Ranked nanobody variants against ribonuclease VapC

The target was ribonuclease VapC from Mycobacteriaceae.

Target sequence: MLDASAAVSALLNDGPARRLLVAEPIHVPHVADVEVVSVLRRQVAAGLLGTEEARQALDIWRRLGLIRYAAGPLLERVWELRSAVTPYDAMYVALAENLDCALVTADVRLSGANGPRCTITVVPR

Starting nanobody, numbered sequentially along the chain: EVQLVESGGGLVQPGRSLTLSCAASGFWSLSDTMGWYRQAPGKQRELVAAIIVGLKMYADSVKGRFTISRDNAKNSIYLQMNSLRPEDTALYYCARRKGMYPNSKPVWGQGTQVTVSS

Predicted structure:
């Protein structure tokens, strides 16, 4: 399972995150769609990515055969995690725990959080 | 139901090029993962290259030498193999994994032999 940081890495680079995206069906919470947009927006604003390149990445993202999950069933666990991670990060953690799979992130800070019960794997941005 | 037929294998000298083709019968989606795998004698089958939508992935051993491509109009994928080495000798398989179905197993072709030797 990928969070938005790892998903954008997969969209932009032929690296470890992309290898996961092509190897297995990818599960995400519905909020991932908005978070992918937010990550791409920040990269464009920082001059790290061109506007057309970001538009093309979004077009690919919307065409991927991702399995999307509603937030409702996860909210109790998201609440339990409120002291350890943001609700946005907790959504990915709760889904990974529910699916009994690893969470892959490009955010090293998430790997150090106390509270998650899933394996957290860090990949390059 | 999709069936996959590979072609284009053969015997080539080191440093030469070869193009593999994989034609799919039946319906497929851009969200399906299409890929090339290879299996050398006595070794495990390994992923060589994959394509999903427009994203391309390559094994480290072939980056810069091999290129995967897709022709949606012909329901086909290709593997352009340049600068071939003896270690590229293997049976090459085309594979497809359905998107949106987490339990689907890959569909495999019969394979096409690539032999790189002097």
């Amino acid at each position: 399972m990928l969070d938005a940081s790892a998903a954008v890495s997969a969209l932009l680079n032929d690296g470890p995150a992309r290898r996961l995206l092509v190897a297995e069906p990818i599960h995400v919470p519905h909020v991932a769609d908005v978070e992918v947009v937010s990550v791409l927006r920040r990269q464009v604003a920082a001059g790290l990515l061109g506007t057309e390149e970001a538009r093309q990445a979004l077009d690919i993202w919307r065409r991927l055969g991702l399995i999307r999950y509603a937030a409702g069933p996860l909210l109790e666990r998201v609440w339990e995690l409120r002291s350890a991670v943001t609700p946005y990060d907790a959504m990915y953690v709760a889904l990974a725990e529910n699916l009994d799979c690893a969470l892959v992130t490009a955010d090293v800070r998430l790997s150090g959080a106390n509270g998650p019960r899933c394996t957290i794997t860090v990949v390059p941005r | 139901e999709v069936q996959l037929v590979e072609s284009g294998g053969g015997l080539v000298q080191p440093g030469r090029s070869l193009t593999l083709s994989c034609a799919a019968s039946g319906f497929w989606s851009l969200s399906d993962t299409m890929g090339w795998y290879r299996q050398a004698p006595g070794k495990q089958r390994e992923l060589v290259a994959a394509i999903i939508v427009g994203l391309k992935m390559y094994a480290d051993s072939v980056k810069g030498r091999f290129t995967i491509s897709r022709d949606n109009a012909k329901n086909s994928i290709y593997l352009q193999m340049n600068s071939l080495r003896p270690e590229d000798t293997a049976l090459y398989y085309c594979a497809r994994r359905k998107g949106m179905y987490p339990n689907s197993k890959p569909v495999w072709g019969q394979g096409t032999q690539v032999t790189v030797s002097s």

All structures and outcomes described here were predicted by computation, and none was measured in an experiment.

1. The first candidate carried L30E in CDR1, where the binder's leucine had only grazed target R63. Predicted affinity was higher than for the starting nanobody, and this candidate became the current lead. E30 lay against R63 and formed a salt bridge with it, while binder T33 gained a hydrogen bond to the backbone of target V22. A carboxylate probably suited the positively charged neighbor better than a hydrocarbon did.

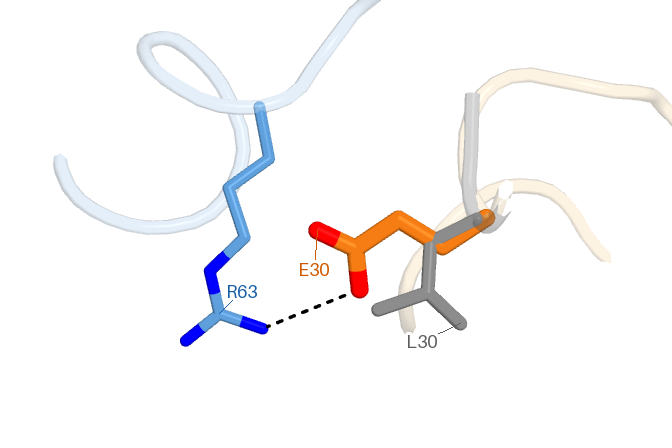
L30E beside target R63, with the old side chain in gray, the new one in orange and the target in blue. In every panel, a dashed line is a polar contact in that particular model; the discussion ignores those that don't recur across predictions.

2. V53Y replaced a CDR2 valine that rested against target I60, R63 and L64. The mutation was predicted to diminish binding and was dropped. Tyrosine kept those neighbors and hydrogen-bonded to the R63 backbone, but the pose shifted. Although contacts formed elsewhere, binder E30 lost its packing against R63, and binder T33 lost its hold on target V22. The ring may have been too large to fit without moving the nanobody.

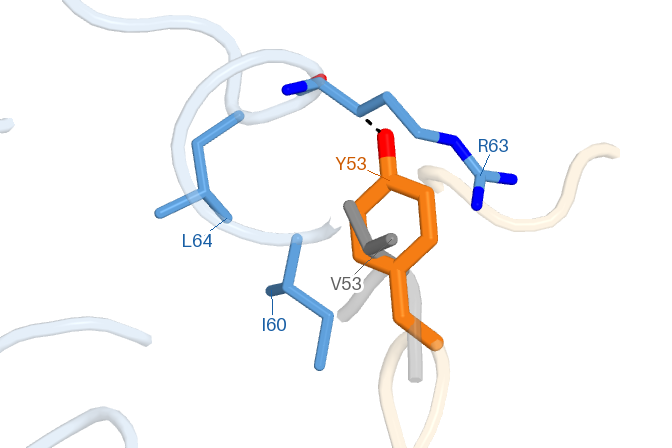
V53Y with target I60, R63 and L64.

3. This candidate combined K56S in CDR2 with M100N in CDR3. K56 had hydrogen-bonded through its backbone to target R18, and M100 had touched target G65. Predicted affinity was about the same, so the current lead stayed. Both contacts survived, suggesting that neither needed the original side chain. A backbone hydrogen bond, in particular, can be made by many residue types.

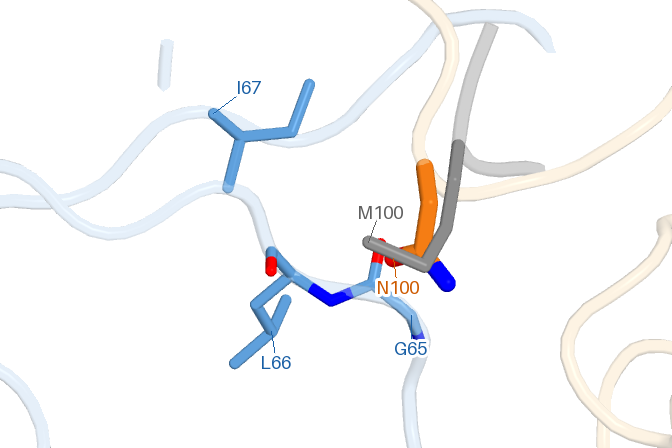
M100N near target G65, L66 and I67.

4. S31T, A50V and I52W came together. Binder S31 and I52 had both contacted target L64, while A50 sat against target V22. Predicted affinity was far lower, and the mutations were discarded. The nanobody could not be placed reliably on the target, leaving no new contacts to interpret. Every replacement added bulk, so crowding was plausible, but no single mutation could be blamed.

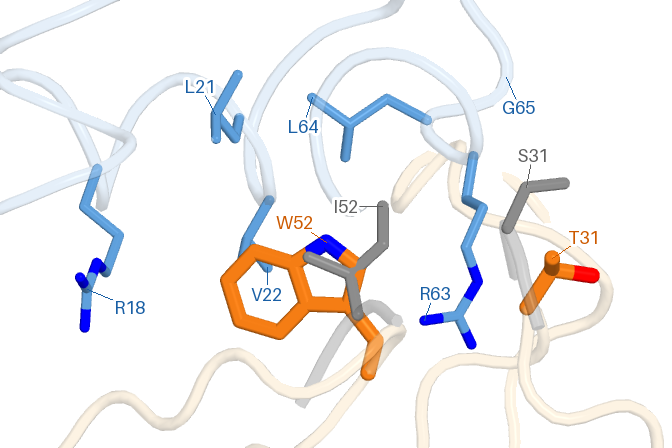
I52W and S31T with target R18, L21, V22, R63, L64 and G65.

5. W28I changed a CDR1 residue with no consistent target contact, and G99L changed a CDR3 glycine that just brushed target G65. The pair was predicted to boost binding, and both entered the current lead. I28 also lacked a consistent contact, whereas L99 reached target V22, A23 and E24, where a helix gives way to a loop. That packing offered a possible explanation, but the comparison did not separate the two mutations.

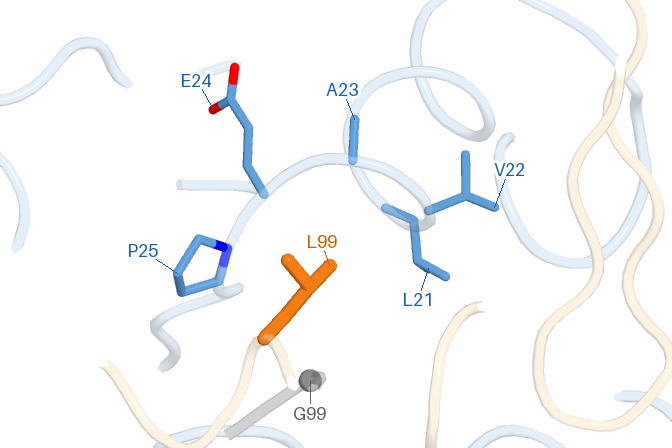
G99L beside the target stretch from L21 to P25.

6. L55I altered a CDR2 leucine nestled among the helical target residues L11, R18 and I60. Predicted affinity was lower, so leucine stayed. Isoleucine retained R18 and I60 but no longer reached L11. The two side chains are alike in size and hydrophobicity yet branch at different carbons, which suggested that this site was sensitive to shape.

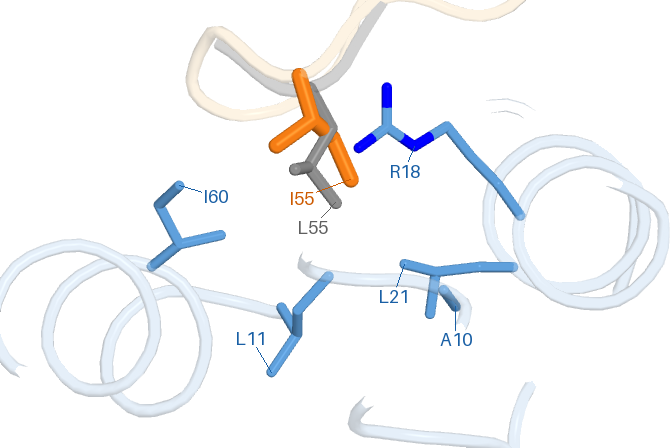
L55I among target A10, L11, R18, L21 and I60.

7. The next candidate carried E30W, Y58N and L99W. On the target, E30 had paired with R63, Y58 had made a backbone hydrogen bond to D14, and L99 had covered V22, A23 and E24. The set was predicted to diminish binding and was not kept. N58 preserved the backbone bond, and W99 lay along A23, E24 and P25 while hydrogen-bonding to the V22 backbone. W30 still touched R63 but could not form the salt bridge, a plausible contributor to the decline.

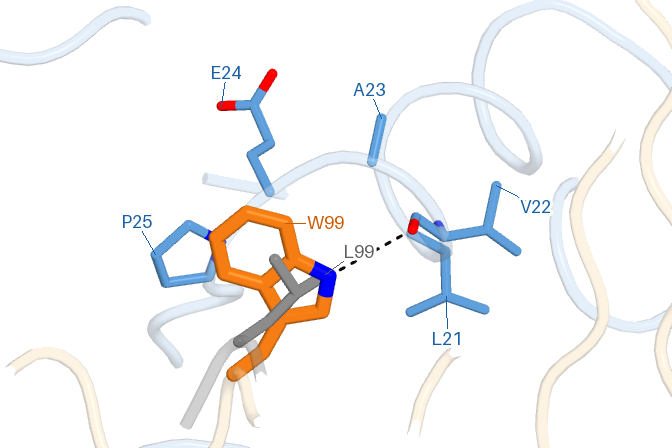
L99W alongside target residues L21 through P25.

8. A50Y and L55Q both fell in CDR2, where A50 had met target V22 and L55 had met target L11, R18 and I60. Predicted affinity was much lower, and the current lead was retained. No dependable binding arrangement emerged. Tyrosine may have overfilled the space beside V22, glutamine may have been too polar for the leucine's site, or both.

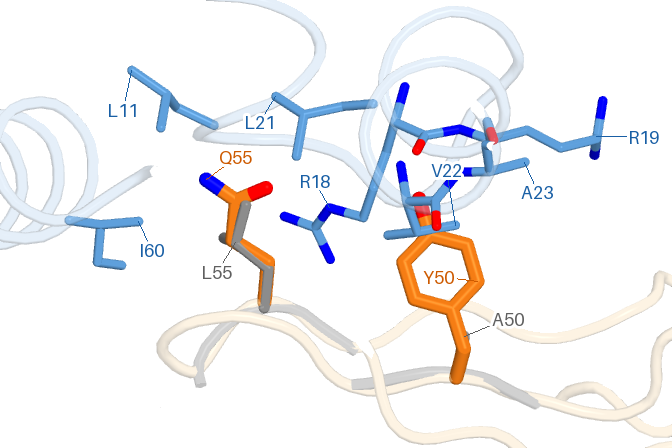
L55Q and A50Y laid onto the earlier design's pose, near target L11, R18, V22 and I60.

9. E30W was paired with M57D. Binder E30 had formed the salt bridge to target R63, and M57 in CDR2 had lain across target R18, R19 and V22. The combination was predicted to diminish binding greatly and was set aside. W30 touched R63 without a charge pair. D57 gained a salt bridge to R19 but left R18, while binder T33 and A50 lost their packing against V22 and binder Y58 lost its bond to target D14. The new salt bridge apparently could not offset these losses.

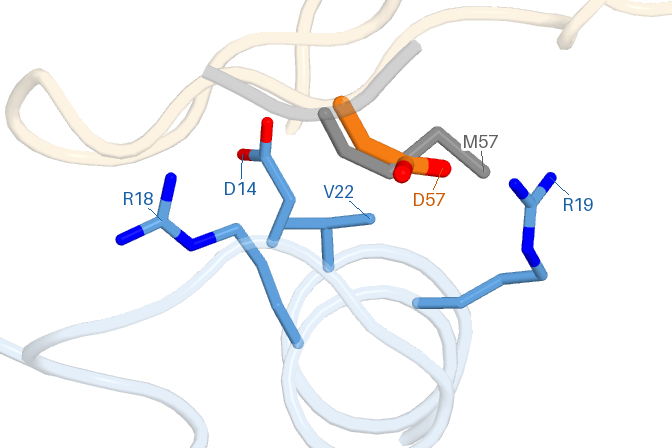
M57D with target D14, R18, R19 and V22.

10. T33A, M57T and M100S changed all three CDRs. T33 had touched target V22 and hydrogen-bonded to its backbone, M57 had contacted target R18, R19 and V22, and M100 had rested on target G65. Predicted affinity was higher, making this the current lead. A33 still touched V22, and S100 only skimmed target G65 and I67. T57 kept the methionine's partners and added a hydrogen bond to target D14, while binder P102 gained contact with I67. Adding a polar bond while preserving packing may have helped, though threonine's share was not isolated.

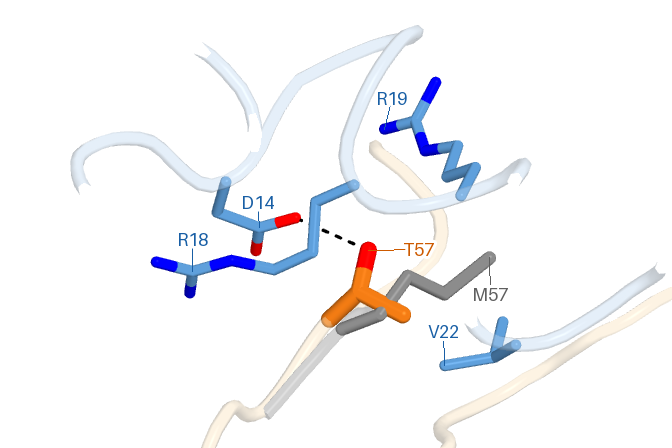
M57T surrounded by target D14, R18, R19 and V22.

11. I52N, V53W and T57Q reworked CDR2. On the target, I52 had contacted V22 and L64, V53 had contacted I60, R63 and L64, and T57 had bonded to D14 while touching R18, R19 and V22. This candidate had far lower predicted affinity and went no further. N52 lost L64, W53 lost I60 despite bonding to the R63 backbone, and Q57 lost D14 and R18. The binder's E30 salt bridge also disappeared. Together, the changes in size and polarity probably spoiled the loop's close fit.

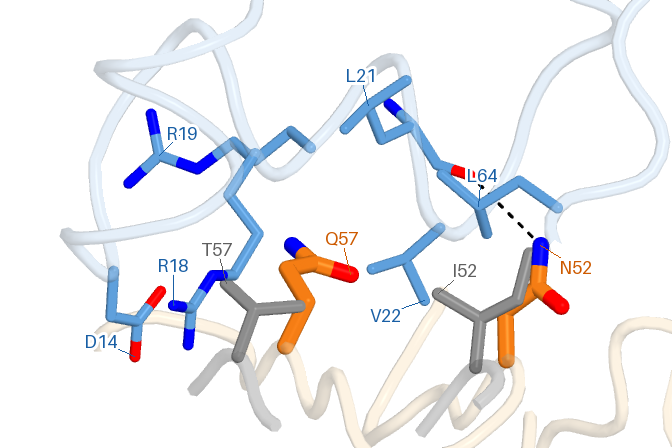
T57Q and I52N with target D14, R18, R19, L21, V22 and L64.

12. L55F replaced the leucine touching target L11, R18 and I60, and S100Y replaced the serine at the fringe of target G65 and I67. The pair was predicted to diminish binding sharply, and neither was adopted. Y100 rested on G65. F55 kept R18 and I60 but exchanged L11 for target L21 and V22, and binder V53 lost target L64. The loss of L11 echoed L55I, making a poorly fitting ring the likelier cause.

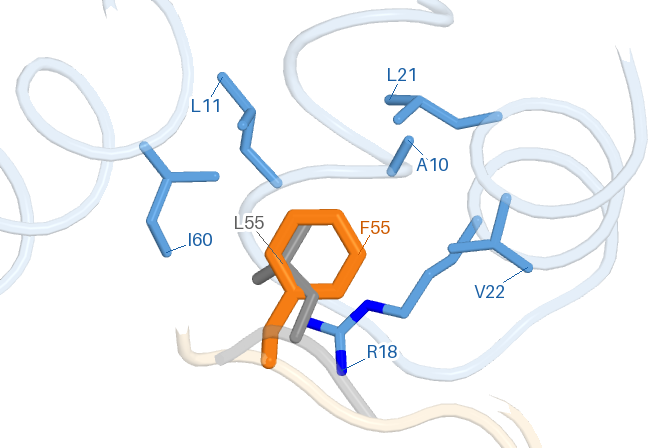
L55F among target A10, L11, R18, L21, V22 and I60.

13. K56D accompanied L99V. K56 had made its backbone bond to target R18, and L99 now lay against target V22, E24 and P25. Predicted affinity was lower, leaving the current lead in place. D56 kept the backbone bond and added a salt bridge to R18, while V99 touched only E24. With a gain at one site and a loss at the other, the contacts did not establish the cause.

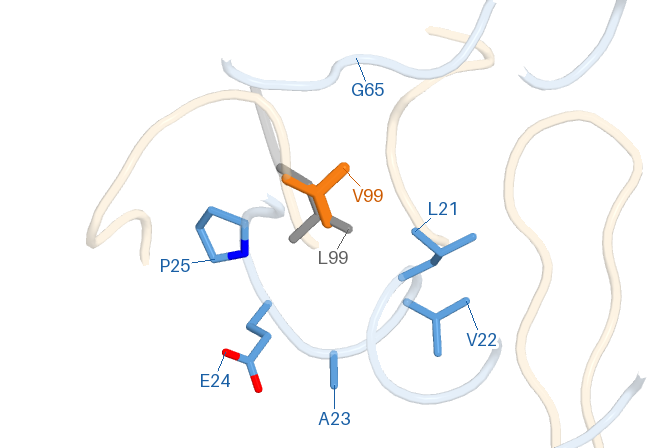
L99V near target L21 through P25 and G65.

14. L99G alone restored the starting glycine, removing the side chain that met target V22, E24 and P25. Predicted affinity was essentially unchanged, and the current lead kept its leucine. G99 scarcely reached target G65, but binder R97 gained contact with E24 and a hydrogen bond to the backbone of target A23, perhaps compensating. Leucine thus appeared dispensable in this background, which cautioned against explaining candidates 5 and 13 by packing at position 99 alone.

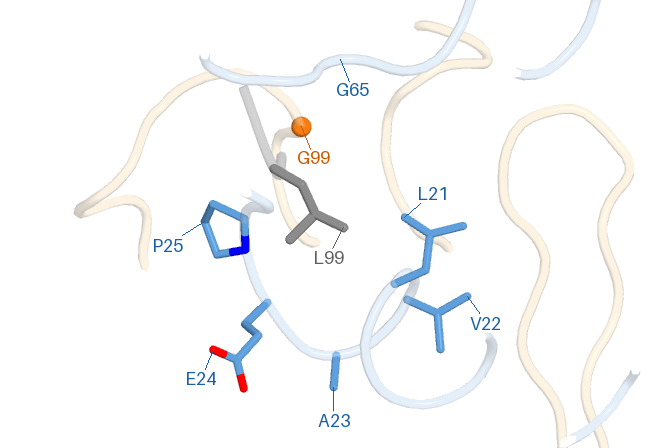
L99G with target L21 through P25 and G65.

15. This candidate brought together L55F, S100V and Y101F. L55 had sat among target L11, R18 and I60, whereas S100 had only glancing contact with target G65 and I67, as did Y101 with target P25. Predicted affinity was far lower, and the set was rejected. The nanobody's placement was too uncertain to assign contacts. Phenylalanine at 55, shared with candidate 12, was the natural suspect, although it was never tested alone.

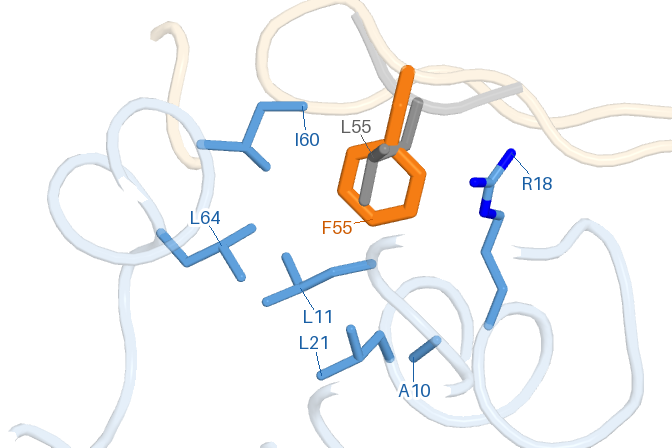
L55F beside target A10, L11, R18, L21, I60 and L64.

16. E30R, V53A and P102R altered the binder's salt bridge partner for target R63, the valine against target I60, R63 and L64, and the proline against target I67. They were predicted to diminish binding and were not carried forward. R30 put a positive charge near R63, A53 hardly reached the valine's partners, and R102 made no lasting contact. Repulsion and lost packing could each have contributed.

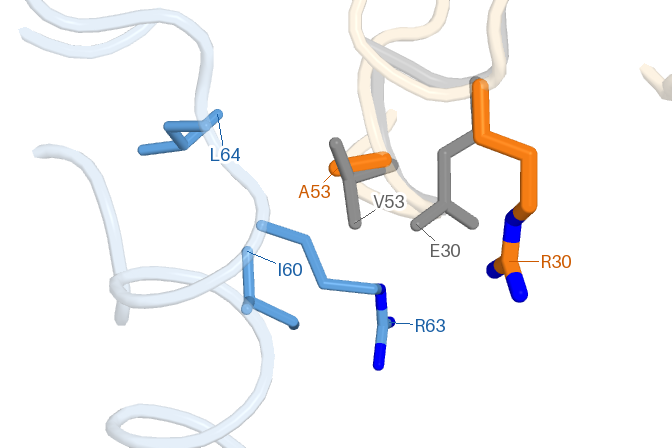
V53A and E30R with target I60, R63 and L64.

17. E30K was combined with K56L and Y58F. E30 had paired with target R63, while backbone hydrogen bonds had linked K56 to target R18 and Y58 to target D14 and R19. Predicted affinity was lower than for the current lead, which stayed. L56 and F58 preserved the backbone bonds, but K30 had no stable target contact. The missing salt bridge was therefore the simplest inference.

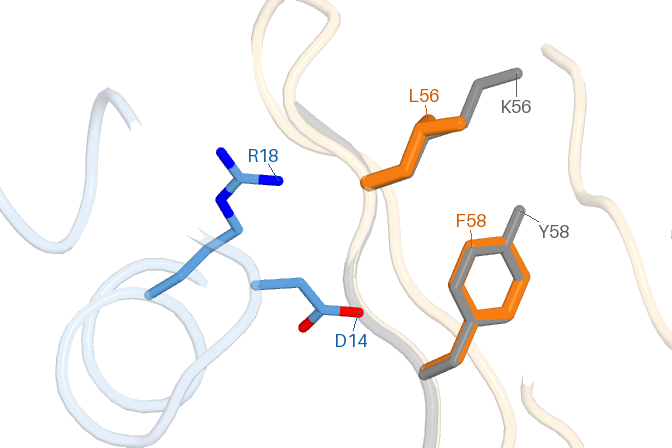
Y58F and K56L beside target D14 and R18.

18. I52M, Y58Q and P102I were made together. I52 had touched target V22 and L64, Y58 had bonded through its backbone to target D14 and R19, and P102 had rested on target I67. The mutations were predicted to diminish binding and were left out. M52 added target L21 and I102 added target H27, but Q58 lost the D14 bond. Binder L55 also lost target L11, and binder K63 lost its salt bridge to D14. The added contacts seemed to be worth less than those displaced.

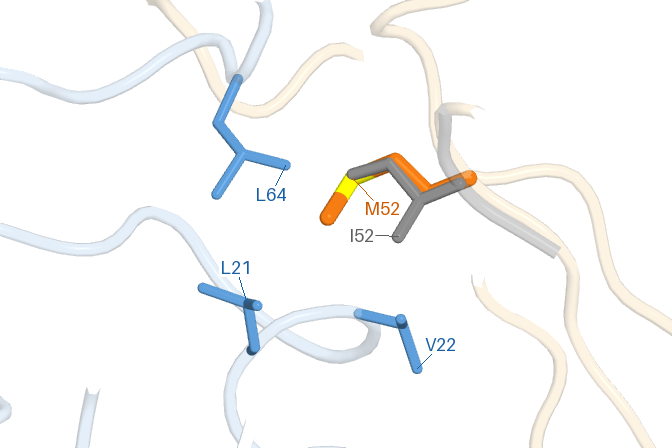
I52M with target L21, V22 and L64.

The best design overall was candidate 10, carrying W28I, L30E, T33A, M57T, G99L and M100S. Its predicted affinity was far higher than that of the starting nanobody, and its interface was modelled with confidence.

Final sequence: EVQLVESGGGLVQPGRSLTLSCAASGFISESDAMGWYRQAPGKQRELVAAIIVGLKTYADSVKGRFTISRDNAKNSIYLQMNSLRPEDTALYYCARRKLSYPNSKPVWGQGTQVTVSS

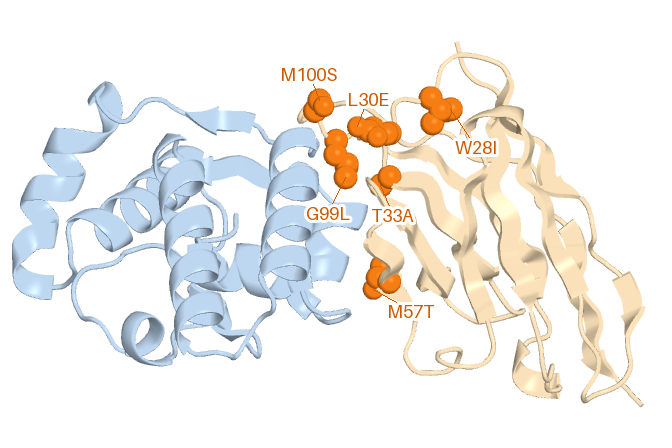
The whole final complex, with the target in pale blue, the binder in pale orange and the side chains that differ from the start as orange spheres.

Against this target, the predictions favored a CDR2 that fitted closely against the helices. On the binder, that meant a small A50 beside target V22, aliphatic I52 and V53 against target L64, and leucine at 55 reaching target L11. Every candidate that changed one of these positions had lower predicted affinity, although only V53Y and L55I were tested singly. The favored polar residues were glutamate at 30, facing target R63, and, less certainly, a compact, uncharged threonine at 57, bonding to target D14. Binder framework residues D60 and K63 supplied salt bridges to target R19 and D14, respectively, but were never varied.

Binder positions 56 and 58 made their contacts through the backbone, and positions 99 and 100 tolerated some smaller side chains. The predictions argued against bulky rings at 50, 52, 53 or 55, against a positive charge at 30, and against adding contacts at the expense of the existing fit around target L11, D14, V22 and R63.